Designing a minibinder for a bacterial ThuA-like protein

A tryptophan sits just past the end of a beta strand in our target, a bacterial ThuA-like domain-containing protein. The starting 66-residue minibinder touches it, pairs with the strand and lays a helix alongside. All structures and binding outcomes here come from computer prediction, not measurement.

The target: MFTLDRDLKGYDVIIVGWNNAVTTETLTASQERCLSEAVESGVGLVGWHGAGAAFRGSLKYHFMLGGSFLEHLAGEGYPHPYMVNFVDTIHEVTQGVEDFEVRSEQYYMQVDPNIHVLAETTFDGNPMPWLKGHRSPVAWVRNWGEGRVFYHSVGHETGNLADPNIRRLTKQGLVWAARK

The starting binder: SPEPKYAFISAFRVREIEVGGTEVVVIDVGLFLEPADPDGYTLEEIEEIIREKNEFISEALLERRR

Co-folded model of the target and the binder:
């Protein structure tokens, strides 16, 4: 069994993989420090979809990531079509990826106001009518010390790599974030 | 969801080494598995899911070198 308290500073990029909505999961202070110090030193941090719900007991982790999953507004397990709209078409992460539709879970995210948003989605107000027309970030970048951080909420963790738009966005964000 | 529950942290490093006078590109992979709820999964099932993702990541990092 592996643990997170090993030294990570020798790597180029760290990936968080998560498919578990257990809200009691957290990082210890030692694990938070290990992760934060590695990314501060220049190691990239990348996550997608479920990584936004990972380690929900760790405010530090979500500060580093730039945001946190709050809710599937249509409910867990109820995929529906939604648009991913790029609001930054200049960043290298978004090159060659146009606005696209995906049929999956649409995450409502709480985010650091200082992230650099690459793409957003708009909610149709079901089942919460007061959120109709609300726009939420779905892909962003930020810095954490010398480290580059990339996250997107698009799609579903295990099915993402089959969709060519999600695959391209994920690859480009991963390559951008990895320490050169 | 029919998908297995898992949590992991992976870390990747691309480096070049010399083998018999030929340069070879190697990707070092560290796997840090935090068990969230291991019920219903074998170690082999978890390893296959992680392997598939690690292959995607490794391929992307190798393509970057081009």
């Amino acid at each position: 069994m592996f643990t997170l308290d090993r030294d990570l500073k020798g790597y180029d990029v760290i990936i968080v993989g998560w498919n578990n909505a257990v809200t009691t999961e957290t990082l210890t202070a030692s694990q938070e420090r290990c992760l934060s110090e590695a990314v501060e030193s220049g190691v990239g941090l990348v996550g997608w979809h479920g990584a936004g719900a990972a380690f929900r007991g760790s405010l530090k982790y979500h500060f580093m990531l730039g945001g946190s999953f709050l809710e599937h507004l249509a409910g867990e397990g109820y995929p529906h079509p939604y648009m991913v709209n790029f609001v930054d078409t200049i960043h290298e992460v978004t090159q060659g990826v146009e606005d696209f539709e995906v049929r999956s879970e649409q995450y409502y995210m709480q985010v650091d106001p200082n992230i650099h948003v690459l793409a957003e989605t708009t909610f149709d107000g079901n089942p919460m009518p007061w959120l109709k027309g609300h726009r939420s970030p779905v892909a962003w970048v930020r810095n954490w010390g010398e480290g580059r951080v990339f996250y997107h909420s698009v799609g579903h963790e295990t099915g993402n790599l089959a969709d060519p738009n999600i695959r391209r966005l994920t690859k480009q964000g991963l390559v951008w974030a990895a320490r050169k | 969801s029919p998908e297995p529950k898992y949590a992991f942290i992976s870390a990747f490093r691309v480096r070049e080494i010399e083998v018999g006078g030929t340069e070879v590109v190697v990707i070092d992979v560290g796997l840090f598995l935090e068990p969230a709820d291991p019920d219903g999964y074998t170690l082999e099932e978890i390893e296959e899911i992680i392997r598939e993702k690690n292959e995607f990541i490794s391929e992307a990092l190798l393509e970057r070198r081009r």

Each design mutates the reference, meaning the best binder so far.

Design 1 is A11F/G30D. Binder A11, on the first strand, rests against target Y11, which G30 on the second strand only grazes. Would you keep this variant or drop it?

Result: Keep it; predicted binding improves, making this the reference. F11 nestles among target F2, L4, L8, Y11, I14 and L35, while D30 touches target F2 and hydrogen bonds to Y11. Filling that hydrophobic pocket probably helps, though either mutation could contribute.

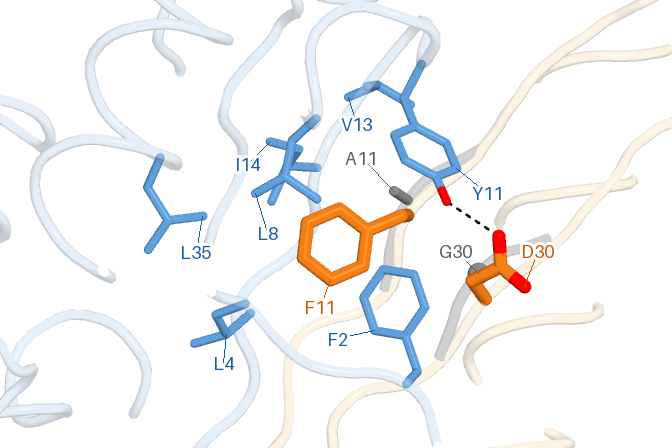
A11F/G30D near target F2, L4, Y11 and L35, with old side chains gray, new ones orange and target residues blue. The close-ups each come from a single predicted structure, whose polar contacts are dashed; the discussion ignores those that don't recur across predictions.

Design 2 is Y6Q/I9Y/I57T. Binder Y6 contacts target G17 through N19 and E157, I9 touches target L4, V16 and F55, and helix residue I57 meets target I15, W48 and L174. What's the effect on binding?

Result: Negative, and strongly so in the prediction. The binder sits differently, with neither Q6 nor Y9 holding a steady contact. Tyrosine may be too bulky at position 9, but no mutation is isolated.

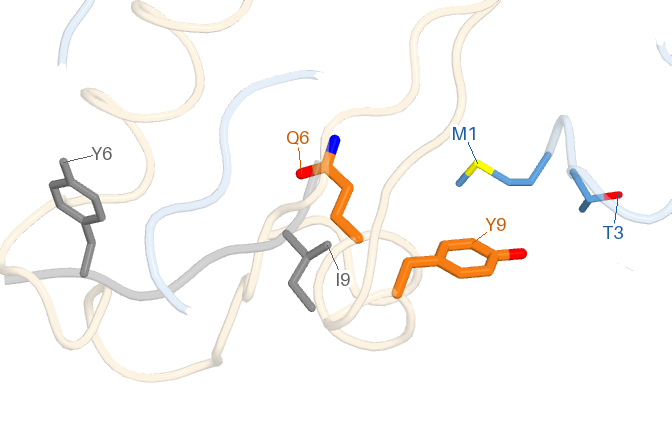
Y6Q/I9Y near target M1 and T3, with the old binder laid onto the new pose.

Design 3 is S10T/F11A. Binder S10 pairs backbones with target I15, and F11 fills the pocket. How does this compare with the reference?

Result: It probably underperforms. T10 preserves the pairing, but A11 reaches only target Y11, so the emptied pocket is the likelier cause.

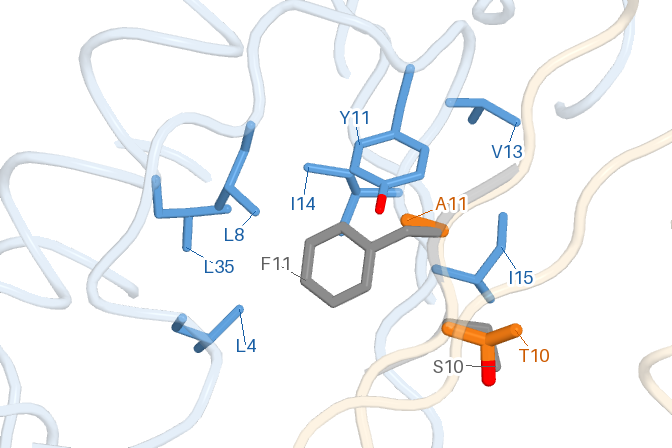
S10T/F11A beside target L4, Y11, I14 and I15.

Design 4 is A7N. On the first strand, A7 just brushes target G17, W18 (our tryptophan) and A21. Keep it or drop it?

Result: Keep it; modelled binding improves, and the reference takes on N7. It lies against target W18 and hydrogen bonds to the N19 backbone. The binder shifts, and its P4 and Y6 release N19. A small amide seems well suited to this loop.

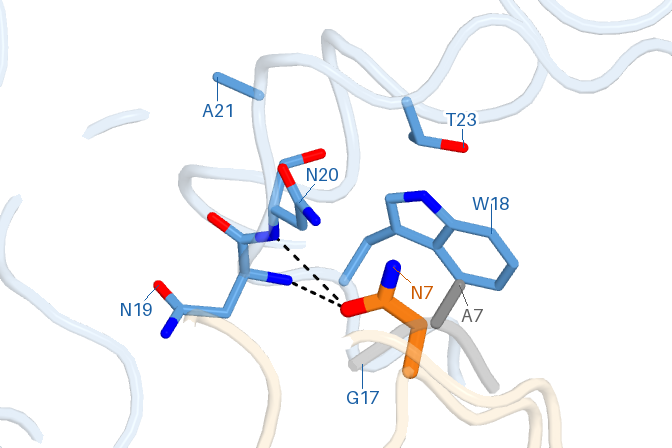
A7N beside target G17, W18 and N19.

Design 5 is V14I/D30S/E34R. Binder V14 contacts target D12, and D30 meets target F2 and Y11. Second-strand E34 touches target W18 and the similarly charged E25. What's the effect on binding?

Result: Strongly negative, as predicted by the calculation. R34 forms a salt bridge with target E25, but the binder shifts and S30 loses the aspartate's contacts. That loss may outweigh the better charge match.

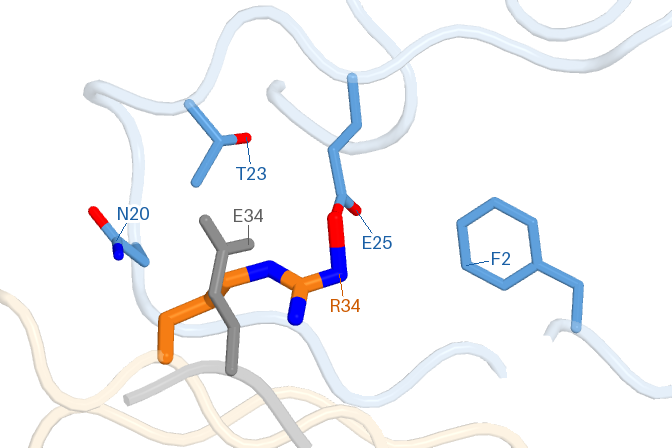
E34R near target T23 and E25, with the old binder laid onto the new pose.

Design 6 is F8Y/F32L/E34S/F56L. Binder F8 contacts target G17, F32 target F2 and L4, and E34 target W18 and E25. On the helix, F56 covers target R167, K171 and L174. How does it measure up?

Result: It probably falls short of the reference. Y8 and L32 retain their partners, S34 hydrogen bonds to target E25 but leaves W18, and L56 merely skims target R167. Reduced packing is plausible, with no single culprit.

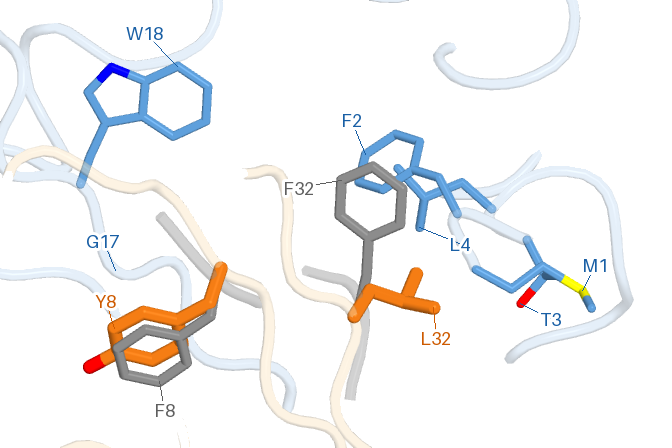
F8Y/F32L near target F2, L4, G17 and W18.

Design 7 is K53L. Helix residue K53 lies against target I15, W48 and L174. Would you keep it?

Result: Drop it; predicted binding suffers badly. L53 hardly reaches target W48, and as the binder shifts, its F11 loses target F2 and its F12 loses target V13. The contacts don't explain why leucine fails to settle on this greasy patch here.

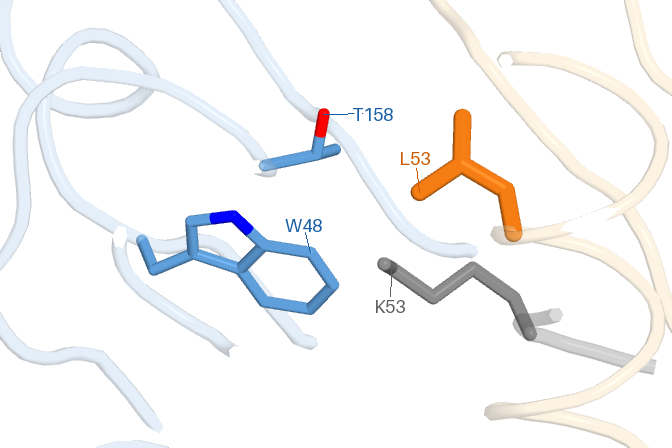
K53L near target W48 and T158, with the old binder laid onto the new pose.

Design 8 is N7R/E52R/E59M. Binder N7 holds target W18 and N19, while helix residues E52 and E59 form salt bridges with target R167 and K171. The effect?

Result: Neutral, computationally, so the reference stays. Both bridges vanish, R7 moves to target N20, and binder F8 switches its pairing from target G17 to N19. The new contacts may offset the losses.

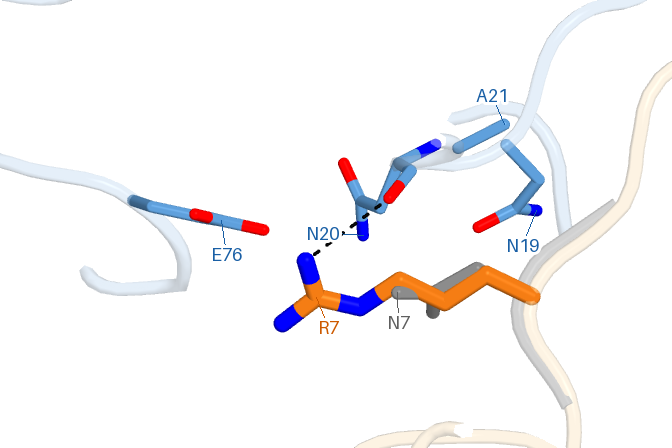
N7R near target N19 and N20, with the old binder laid onto the new pose.

Design 9 is F11I. Binder F11 touches target F2, L4, L8, Y11 and I14. How does this fare against the reference?

Result: It probably underperforms by a wide margin. I11 loses target L4, and the binder shifts. Hydrophobicity alone seems insufficient, since the shorter, branched side chain lacks the ring's reach.

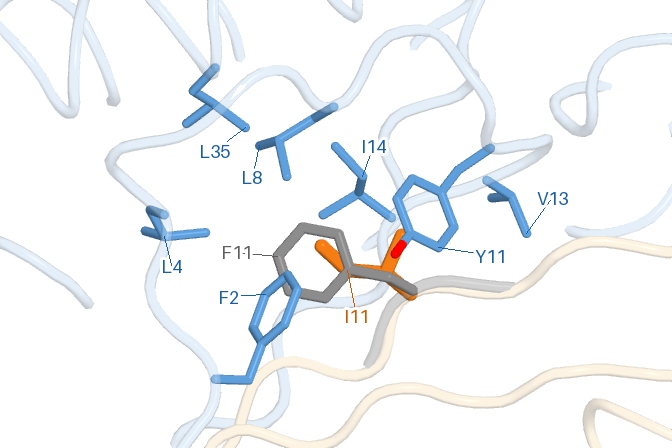
F11I among target F2, L4, L8, Y11 and I14.

Design 10 is S10L/F32Y/E34R. Binder S10 bonds to the backbone of target I15, F32 rests on target F2 and L4, and E34 sits by target W18 and E25. Keep or drop?

Result: Keep it; predicted binding improves, and all three join the reference. L10 stays paired with target I15 and adds packing, Y32 retains its partners, and R34 forms a salt bridge with target E25. Packing and charge may both help, though design 5 shows E34R is no guarantee.

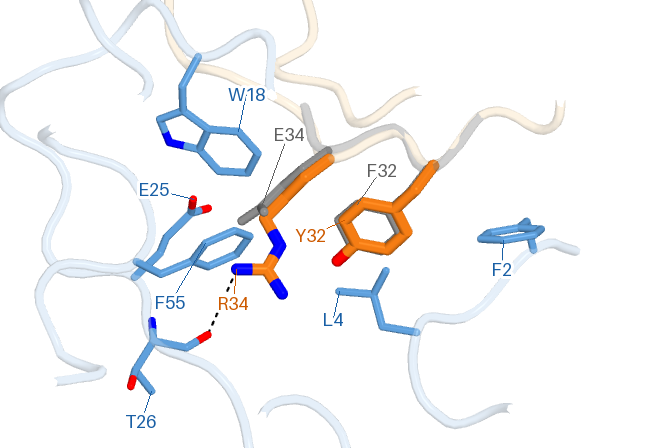
F32Y/E34R near target F2, L4, W18 and E25.

Design 11 is P35D. Second-strand P35 has no lasting contact with the target. What's the effect on binding?

Result: Neutral in the prediction, and it isn't carried forward. D35 also makes no steady contact, which probably explains the indifference.

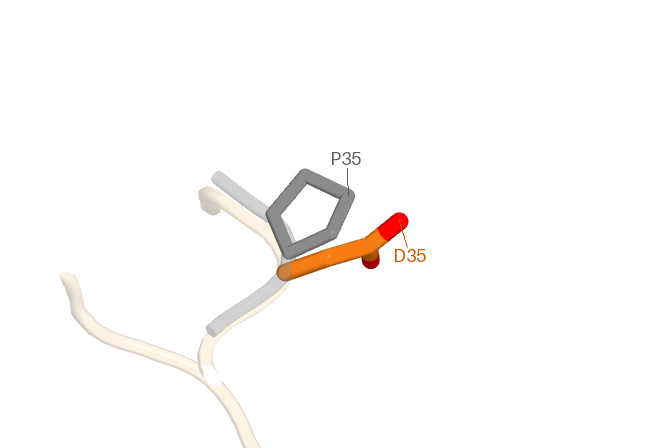
P35D, with no target residue close enough to draw.

Design 12 is F56E. Binder F56 leans on target R167, K171 and L174. How does it compare?

Result: It probably matches the reference, which stays. E56 touches only target K171. Positive charges nearby may compensate for the lost ring, as may new hydrogen bonds from binder Y41 and R64.

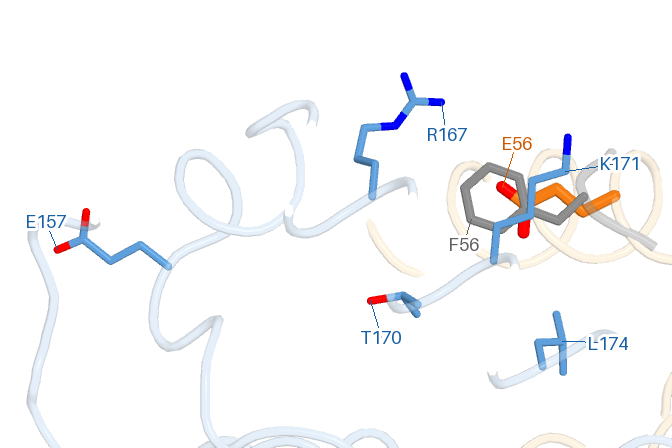
F56E near target R167, K171 and L174.

Design 13 is F8L/F11L/L31V/A60S. Binder F8 pairs with target G17, F11 fills the pocket, L31 grazes target F2, and A60 touches target V175. Would you keep this one?

Result: Drop it; computed binding suffers. Positions 8 and 31 behave as before, and S60 moves to target K171. L11 misses target L4, just as isoleucine does, making it the leading suspect.

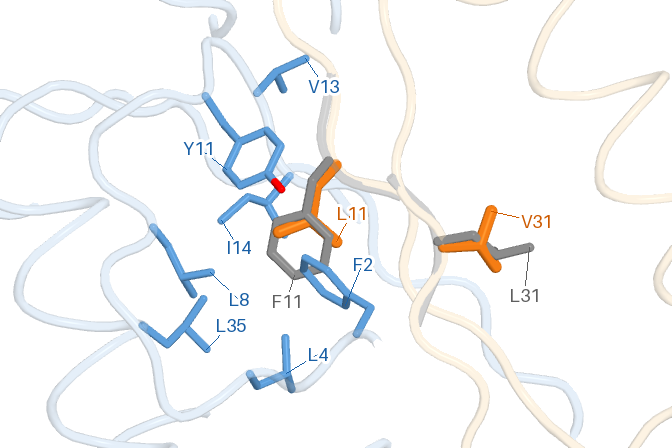
F11L/L31V near target F2, L4, L8 and Y11.

Design 14 is N7Q/L10I. Binder N7 contacts target W18 and N19, and L10 lies along target I15. The effect?

Result: Neutral, as modelled, so neither is adopted. Both preserve their contacts, and Q7 adds a hydrogen bond to target N19. Similar side chains apparently do the same jobs.

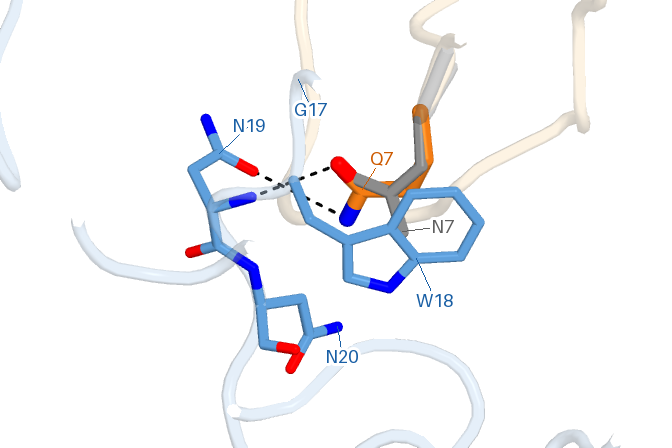
N7Q beside target W18 and N19.

Design 15 is L10P/L31K/K53H/E59F. Binder L10 pairs with target I15, and L31 brushes target F2. K53 contacts target I15, W48, L174 and E157, while E59 bridges to target K171. How does it stand against the reference?

Result: It probably does far worse. The binder docks differently, with H53 on target W18, W48 and L161, and F59 on target R167 and K171. P10 no longer pairs with the target, a likely cause, since proline has no backbone NH to donate.

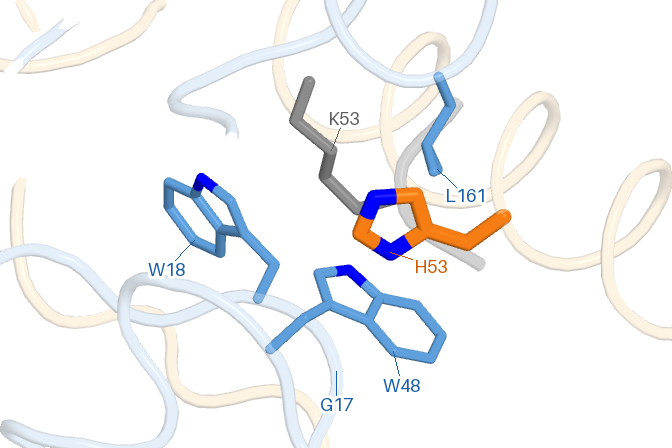
K53H near target W18, W48 and L161, with the old binder laid onto the new pose.

Design 16 is L31Y/Y41N/F56M/E59G. Binder L31 skims target F2, loop residue Y41 covers target G17 through N19, F56 touches target R167, K171 and L174, and E59 bridges to K171. Keep or drop?

Result: Drop it; expected binding suffers. N41 only hydrogen bonds to target N19, M56 loses target R167, and G59 loses the bridge. Glycine may also loosen the helix, but these effects can't be separated.

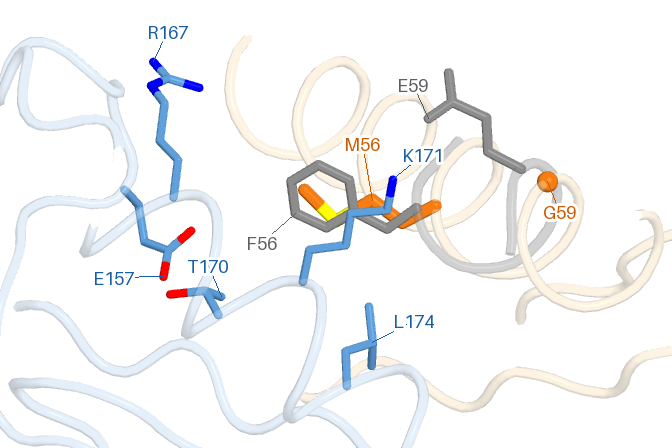
F56M/E59G near target R167, K171 and L174.

Design 17 is K5R/V14I/L31R/K53L. Binder loop residue K5 has no steady partner, V14 contacts target D12, and L31 grazes target F2. K53 lies on target I15, W48 and L174 and bridges to E157. What's the effect on binding?

Result: Positive in the prediction, so all four are kept. L53 gives up the bridge but holds the hydrophobic patch, the other mutated positions keep their roles, and binder F11 reaches target L35. Given design 7, leucine's fit seems to depend on the surrounding sequence.

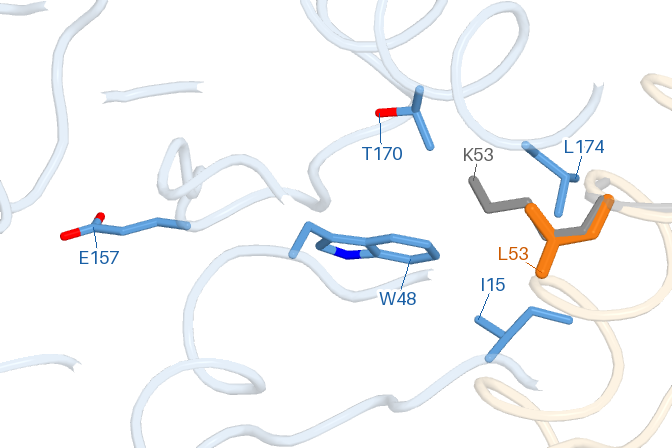
K53L near target I15, W48, E157 and L174.

Design 17 is the best overall, with predicted binding far better than the start and a confidently modelled interface. It carries K5R/A7N/S10L/A11F/V14I/G30D/L31R/F32Y/E34R/K53L.

Its sequence: SPEPRYNFILFFRIREIEVGGTEVVVIDVDRYLRPADPDGYTLEEIEEIIRELNEFISEALLERRR

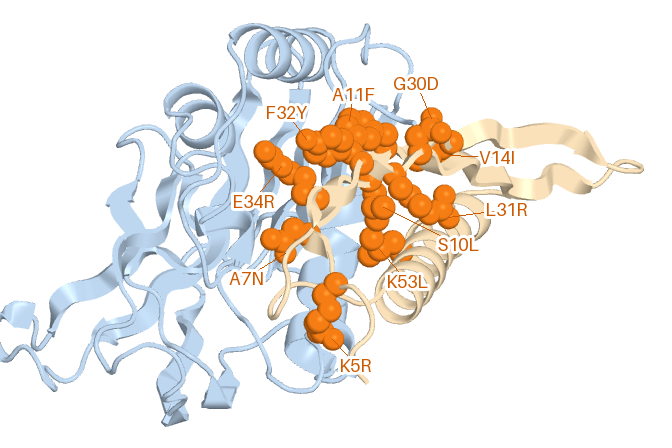
The final complex, with the target pale blue, the binder pale orange and side chains that differ from the start as orange spheres.

The predictions favor a binder strand paired along target D12 through G17, with phenylalanine at position 11 filling the pocket and an amide at 7 meeting target W18 and N19. With less direct support, they favor aliphatic side chains at 9 and 10, aspartate at 30, aromatics at 32 and 41, and arginine at 34. On the helix, position 53 should lie against target I15, W48 and L174, which leucine manages only in some contexts, while 56 tolerates glutamate. They disfavor smaller side chains at 11 and combinations that disrupt the paired strand, such as those placing tyrosine at 9 or proline at 10.